Scientist: The target is a transcriptional repressor from Chloroflexota.

Target sequence: MSCGSQLTERLRRSGFRVTPQRNVILETIAHMGDHLAAQEVFDRARRRLPGLNLATVYRTLDSLHRAGLLDLLTSDGQPVRYSLHDVADAHSHLVCRSCGRVLEVAAAAFDRLARSLKREHGFAADTAHLTLHGLCQECRVREPAPYAN

Starting nanobody: DVQLVESGGGLVQAGGSLRVSCAASGRTFSLYGMGWFRQAPGKEREFVAAIHRSGSHTYYADSVKGRFTISRDSAKNTVYLQMNSLKPEDTAVYYCAAGFAGVPLNSDFGDYVAYWGQGTQVTVSS

Structure prediction before any mutation:
């Protein structure tokens, strides 16, 4: 059972035509197991699809995201990155606003926060899809005081 | 799907000001960079201005720098183009555009537009 055949079936159930472009793009993201910018998807996918252009990649990624097959990770000043949605191991992201490095953190790391928010505010926080912006260790050394409040 | 509706076009004298607006419908407005393009009679559509999905960065065509200001209001799902010191050569149909998520803000923005509005006419008389 390949990720490609499972993803192809999800495309079909979503009412999408199954195309070589959509399959290759989904397989590219699935095989890398990482968060990819549109340019990174394009560079890898064009090896299998020589006629592919970057505008088509953007259009395809948008349609896959709107169909619920991809998640977006956004940060000011950094490229938007894509990953497969609905992976069995849900996790949150720490994003460096300076260099764009992404660290994945298990949702359990936020369990205490989630309980506190529910207790104190009645809010059921979704910490499995949380994105926190800050500075990684290398960039924090370069900008030691940007979040001193 | 996202729908874009422009408004605020009209006739204005040279040297005057006008603000055009673009109301976006759909729950994904916050994911798109937004821009304005214009097309004068007999000419190709040209880039005017773009703004980042967060509102943090803007980019302008050289011909409008210092005279035009793009802004966005996420609470109203609306993008604005404030046009000051208007010249007859600014006469055109102005189009709102939404770019795919992650599109760079530069002169190539038009290659990555996901949605176009229907346009609003701006006419600058001498």
């Amino acid at each position: 059972m390949s990720c490609g055949s499972q993803l192809t079936e999800r495309l079909r159930r979503s009412g999408f035509r199954v195309t070589p472009q959509r399959n290759v793009i989904l397989e590219t993201i699935a095989h890398m197991g990482d968060h990819l910018a549109a340019q990174e998807v394009f560079d890898r996918a064009r090896r299998r699809l020589p006629g592919l252009n970057l505008a088509t990649v953007y259009r395809t990624l948008d349609s896959l995201h709107r169909a619920g097959l991809l998640d977006l990770l956004t940060s000011d000043g950094q490229p938007v990155r894509y990953s497969l949605h609905d992976v069995a191991d849900a996790h949150s992201h720490l994003v460096c606003r300076s260099c764009g490095r992404v660290l994945e953190v298990a949702a359990a790391a936020f369990d205490r926060l989630a309980r506190s928010l529910k207790r104190e505010h009645g809010f059921a926080a979704d910490t499995a899809h949380l994105t926190l912006h800050g500075l990684c260790q290398e960039c924090r050394v370069r900008e030691p005081a940007p979040y001193a409040n | 799907d996202v729908q874009l509706v422009e408004s605020g076009g009209g006739l204005v004298q040279a040297g005057g000001s006008l603000r055009v607006s673009c109301a976006a419908s759909g729950r994904t407005f916050s994911l798109y960079g937004m821009g304005w393009f214009r097309q004068a009679p007999g000419k190709e559509r040209e880039f005017v201005a773009a703004i980042h999905r967060s509102g943090s960065h803007t980019y302008y065509a050289d011909s409008v720098k210092g005279r035009f200001t793009i802004s966005r209001d996420s609470a109203k799902n609306t993008v604005y183009l404030q046009m000051n010191s208007l010249k007859p050569e600014d006469t055109a149909v102005y189009y709102c555009a939404a770019g795919f998520a992650g599109v760079p803000l530069n002169s190539d923005f038009g290659d990555y537009v996901a949605y176009w509005g229907q346009g609003t006419q701006v006419t600058v008389s001498s």

Colleague: All the structures, and the effect of every sequence change, are inferred from computer predictions rather than measured.

Scientist: Numbering straight along each chain, the first candidate is S54N, in the nanobody's CDR2. What does an amide do in place of a hydroxyl?

Colleague: Predicted binding is essentially unchanged, so the starting design remains the parent. Both side chains are small and polar. Neither version settles into a reliable placement on the target, so there are no contacts to compare.

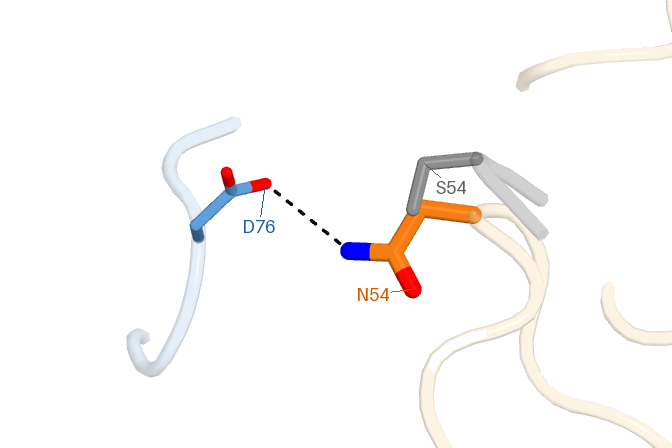
S54N near the target's Asp76, with the old side chain in gray, the new one in orange and target residues in blue. Here and below, any dashes link polar atoms that lie close in one sampled model; the description keeps to bonds found in a majority of the models.

Scientist: What about H52S+S56Y in CDR2, together with F100Q+V103L in CDR3?

Colleague: That candidate ranks worse and is dropped. It removes rings at positions 52 and 100, adds one at 56 and enlarges the side chain at 103. The binding mode is uncertain before and after, and with four swaps at once, none can be singled out.

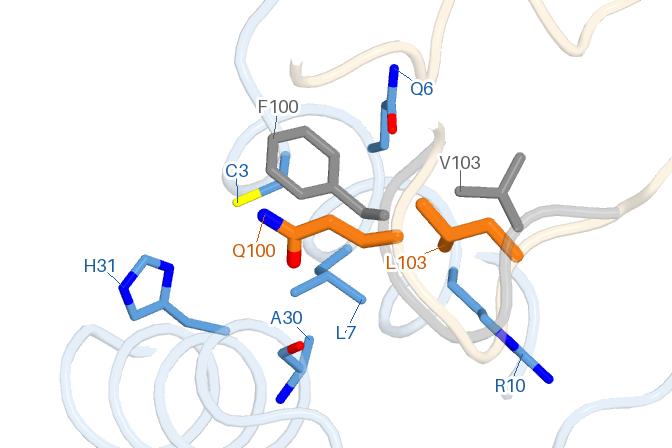
F100Q and V103L, with the old binder laid onto the new pose, near the target's Cys3, Gln6, Leu7, Arg10, Ala30 and His31.

Scientist: R53Y trades a positive charge in CDR2 for an aromatic ring. How does it fare?

Colleague: It ranks about level with the parent, which keeps its Arg53. The nanobody still has no well-defined position on the target, so this says little about which chemistry the site prefers.

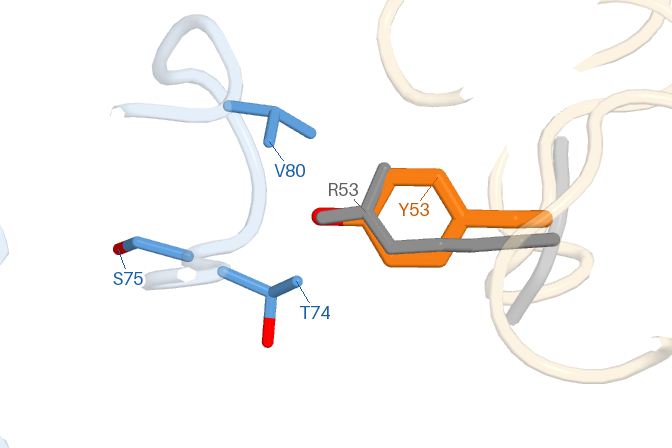
R53Y with the target's Thr74, Ser75 and Val80.

Scientist: And S54L, making the binder's position 54 hydrophobic?

Colleague: Predicted affinity decreases, and Ser54 stays. Since asparagine is tolerated and leucine is less so, this spot may prefer a polar side chain, perhaps because it faces water. There is no dependable pose to check that against.

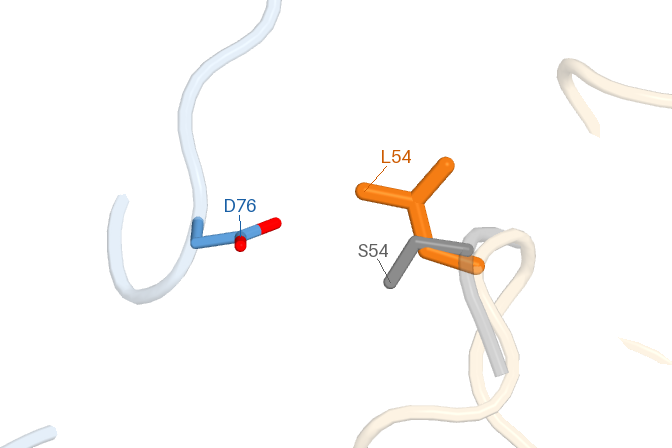
S54L with the target's Asp76.

Scientist: G102F puts a large ring into CDR3 where there is no side chain at all. What happens?

Colleague: It is predicted to weaken binding and is set aside. Glycine allows tight turns and close approaches that phenylalanine could hinder, but the placement of both versions is too uncertain to show that.

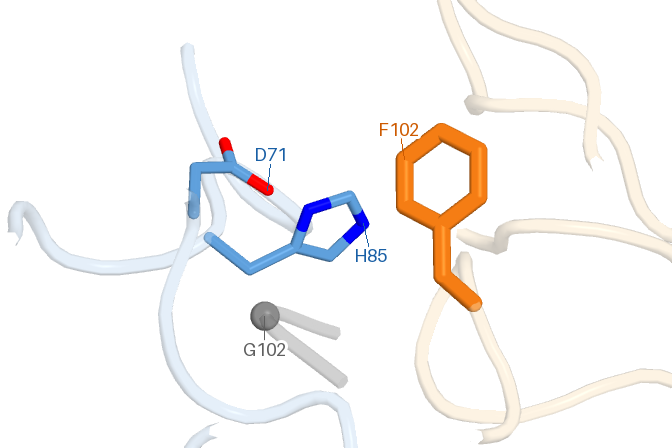
G102F, with the old binder laid onto the new pose, near the target's Asp71 and His85.

Scientist: How about G102I, a branched aliphatic side chain at the same place?

Colleague: This candidate is also predicted to bind more weakly than the parent, again with no trustworthy contacts. Two differently shaped hydrophobic groups both do harm, which suggests the position needs glycine's small size or backbone freedom. Gly102 is retained.

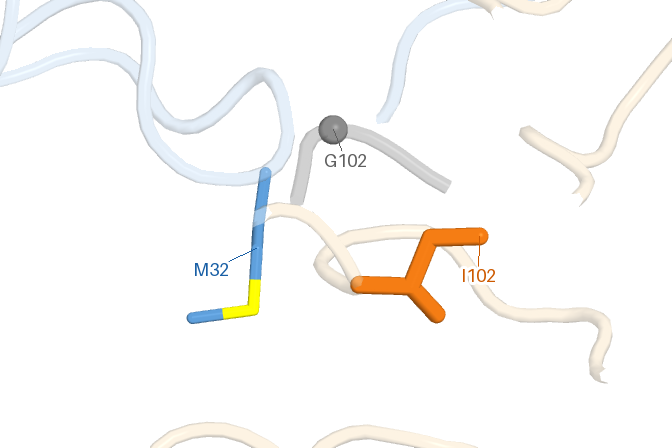
G102I, with the old binder laid onto the new pose, near the target's Met32.

Scientist: What does A101P do, one residue earlier in CDR3?

Colleague: Predicted affinity increases, and this becomes the parent. Where the alanine version has no settled pose, Pro101 now rests against the target's Asp62, in a helix, and Leu72, in a strand. Proline restricts the backbone and offers a compact nonpolar ring, so it plausibly holds CDR3 in a shape that fits this surface.

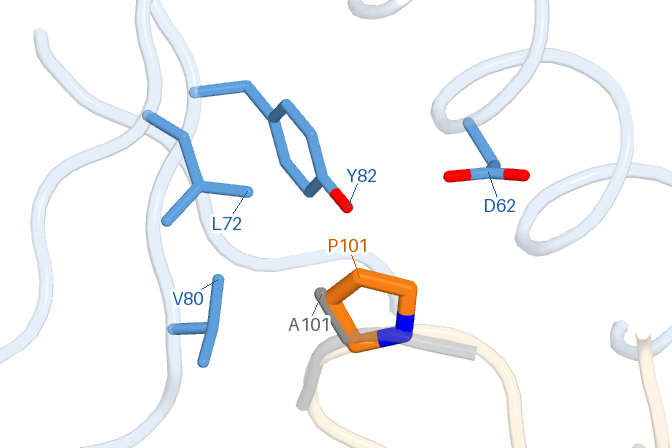
A101P with the target's Asp62, Leu72, Val80 and Tyr82.

Scientist: F29L replaces a ring in CDR1 with a smaller hydrophobic side chain. What is the result?

Colleague: It ranks better and is carried forward. Neither Phe29 nor Leu29 touches the target consistently, and the contacts change elsewhere. The binder's Tyr32 begins to pack against the target's Asp62, while the binder's Asp1 loses a salt bridge to the target's Arg66. Leucine may let CDR1 sit differently, and that salt bridge appears dispensable.

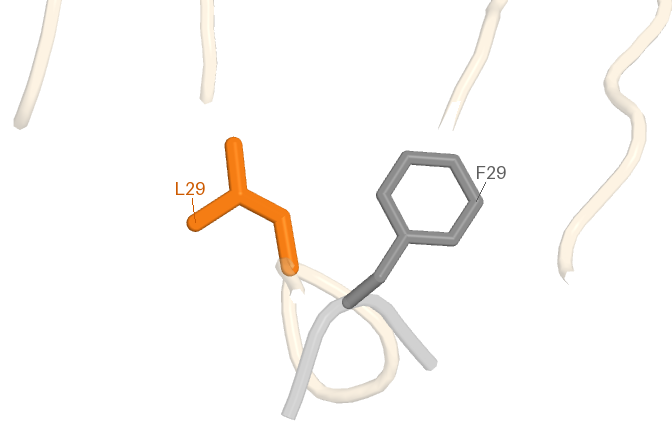
F29L, with no target residue close enough to be drawn.

Scientist: Y112F removes just a hydroxyl, late in CDR3. How does that compare?

Colleague: Predicted binding is much weaker, so Tyr112 stays. Both rings lie against the target's helical residues Leu54, Ala55 and Tyr58, so the contacts don't explain the drop. The hydroxyl might support the loop's own structure or suit a partly exposed edge, but that is conjecture.

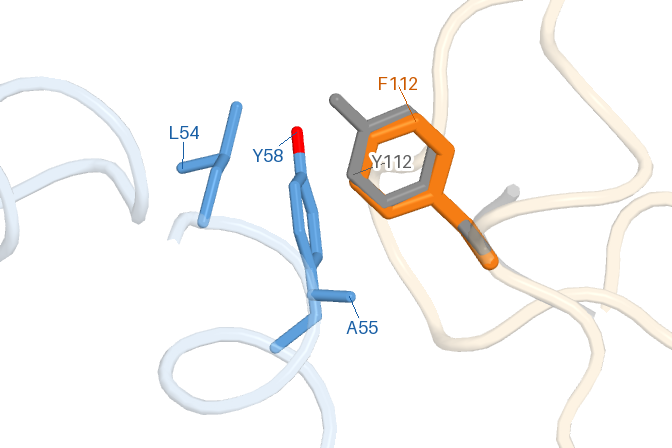
Y112F with the target's Leu54, Ala55 and Tyr58.

Scientist: Next is L31Y+H57S+G99A+D111K, spread over all three CDRs. How does it do?

Colleague: The combination is predicted to bind more tightly, and all four swaps enter the parent. In CDR1, Leu31 reaches only the target's Leu72, whereas Tyr31 also covers His65 in the helix and Thr74 in a loop. A broad ring with a polar tip suits such a mixed surface.

Positions 57 in CDR2 and 99 in CDR3 make no lasting contact with either residue in place. Position 111, also in CDR3, only grazes the target's Ala55 despite reversing its charge. Tyr31 is the most visible change, but it isn't tested alone, so the credit belongs to the set.

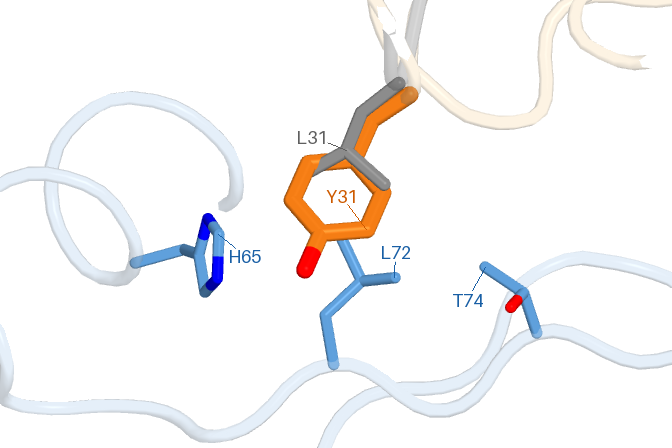
L31Y with the target's His65, Leu72 and Thr74.

Scientist: What about P104L, exchanging a CDR3 proline for a more flexible hydrophobic residue?

Colleague: Predicted affinity decreases sharply, and the parent keeps Pro104. The proline only brushes the target's Tyr58, and leucine loses even that. So light a contact seems unlikely to account for so large an effect. More probably, proline shapes the loop that presents the neighboring residues to the target.

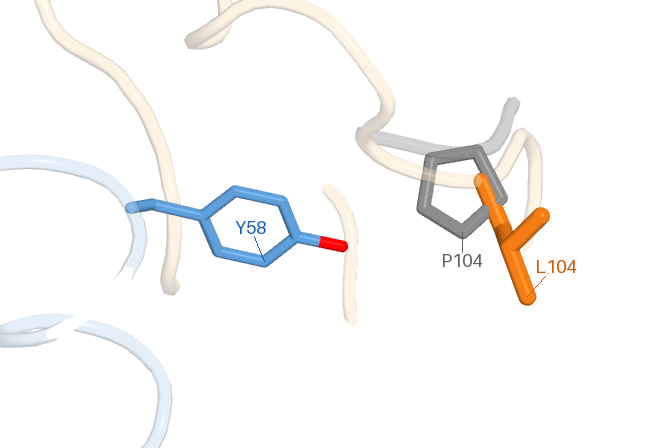
P104L with the target's Tyr58.

Scientist: And G33P, at the end of CDR1?

Colleague: It is predicted to strengthen binding, giving a new parent. Position 33 has no persistent target contact as glycine or proline, and the binder's Pro101 actually loses its packing against the target's Leu72. The contacts therefore don't account for the gain. One possibility is that proline steadies the backbone just after the binder's Tyr31 and Tyr32.

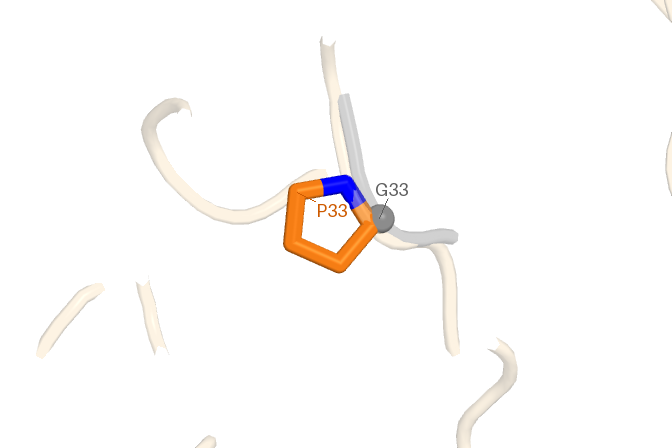
G33P, with no target residue close enough to be drawn.

Scientist: F100N puts a small polar amide in place of a CDR3 ring. What comes of it?

Colleague: The candidate ranks far worse and is discarded. Phe100 lies across the target's Tyr58, Arg59 and Asp62, along one face of the helix. Asn100 still meets Tyr58 and Arg59 but no longer reaches Asp62. A phenyl ring can cover both an aromatic neighbor and the carbon portions of charged side chains, and asparagine probably buries too little of that surface.

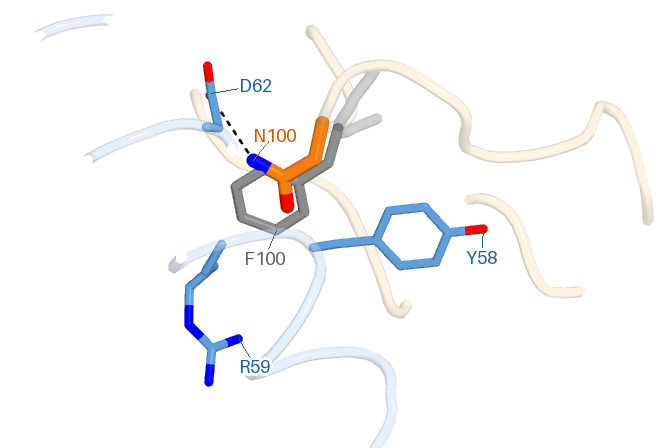
F100N with the target's Tyr58, Arg59 and Asp62.

Scientist: How does Y32E fare, bringing a negative charge into CDR1?

Colleague: Predicted affinity barely moves, and the parent stays as it is. Tyr32 both packs against the target's Asp62 and hydrogen-bonds to it. Glu32 gives up those interactions and puts a like charge beside that aspartate. Chemistry would suggest a penalty, and the contacts don't explain its absence. Evidently a well-formed hydrogen bond in a model need not be one the design depends on.

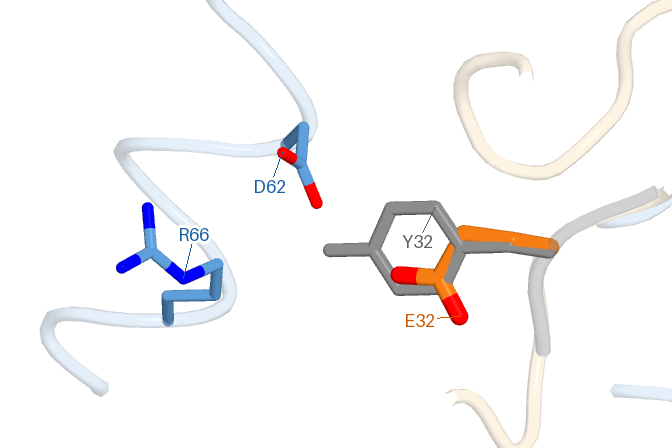
Y32E with the target's Asp62 and Arg66.

Scientist: What happens with G102H, a polar ring in CDR3?

Colleague: It is predicted to bind far more weakly, so Gly102 remains. In the parent, the glycine's backbone forms a hydrogen bond with the target's Tyr58. With histidine, the nanobody no longer has a reliable pose at all. Phenylalanine and isoleucine also rank worse here, though in the starting design, so the likely problem is bulk or lost backbone freedom, whatever the polarity.

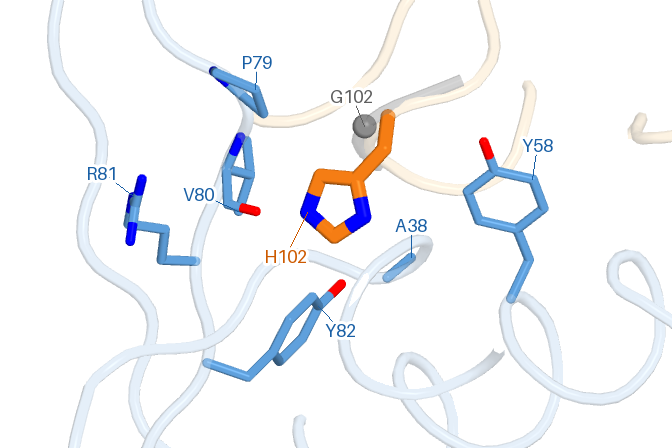
G102H with the target's Ala38, Tyr58, Pro79, Val80, Arg81 and Tyr82.

Scientist: Which design is best overall?

Colleague: The one carrying F29L+L31Y+G33P+H57S+G99A+A101P+D111K. It ranks far better than the start, and its interface is predicted with confidence.

Final nanobody: DVQLVESGGGLVQAGGSLRVSCAASGRTLSYYPMGWFRQAPGKEREFVAAIHRSGSSTYYADSVKGRFTISRDSAKNTVYLQMNSLKPEDTAVYYCAAAFPGVPLNSDFGKYVAYWGQGTQVTVSS

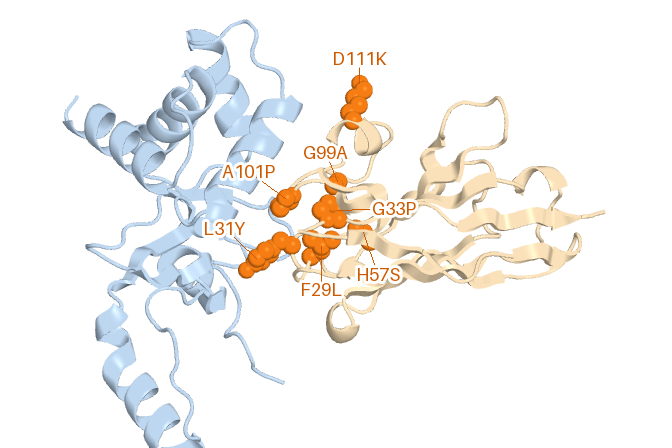
The whole final complex, with the target in pale blue, the binder in pale orange and side chains that differ from the start as orange spheres.

Scientist: So what does this target want from a binder?

Colleague: The predictions favor a well-shaped CDR3 laid against the target's helical surface around Tyr58 and Asp62. They favor phenylalanine at binder position 100 to span Tyr58, Arg59 and Asp62, proline at 101 against Asp62, and glycine at 102 with its backbone bonded to Tyr58. The binder's Val103 adds nonpolar packing on Tyr58, and Pro104 probably holds the loop's shape. Position 112 prefers tyrosine, hydroxyl included, over the target's Leu54, Ala55 and Tyr58.

In CDR1, the predictions favor Leu29 and Pro33, apparently for indirect reasons. Tyr31 extends the interface to the target's His65, Leu72 and Thr74, though its support comes from a combined swap. Position 32 faces the target's Asp62 but accepts either tyrosine or glutamate. At the edges, the binder's Arg53 rests on the target's Thr74, and its Arg27 lies against the target's Arg66 despite their like charges, with neither shown to be needed.

The changes to avoid are a bulky side chain at 102, a small polar one at 100, and loss of either the proline at 104 or the hydroxyl at 112. Each carries a large predicted cost to binding.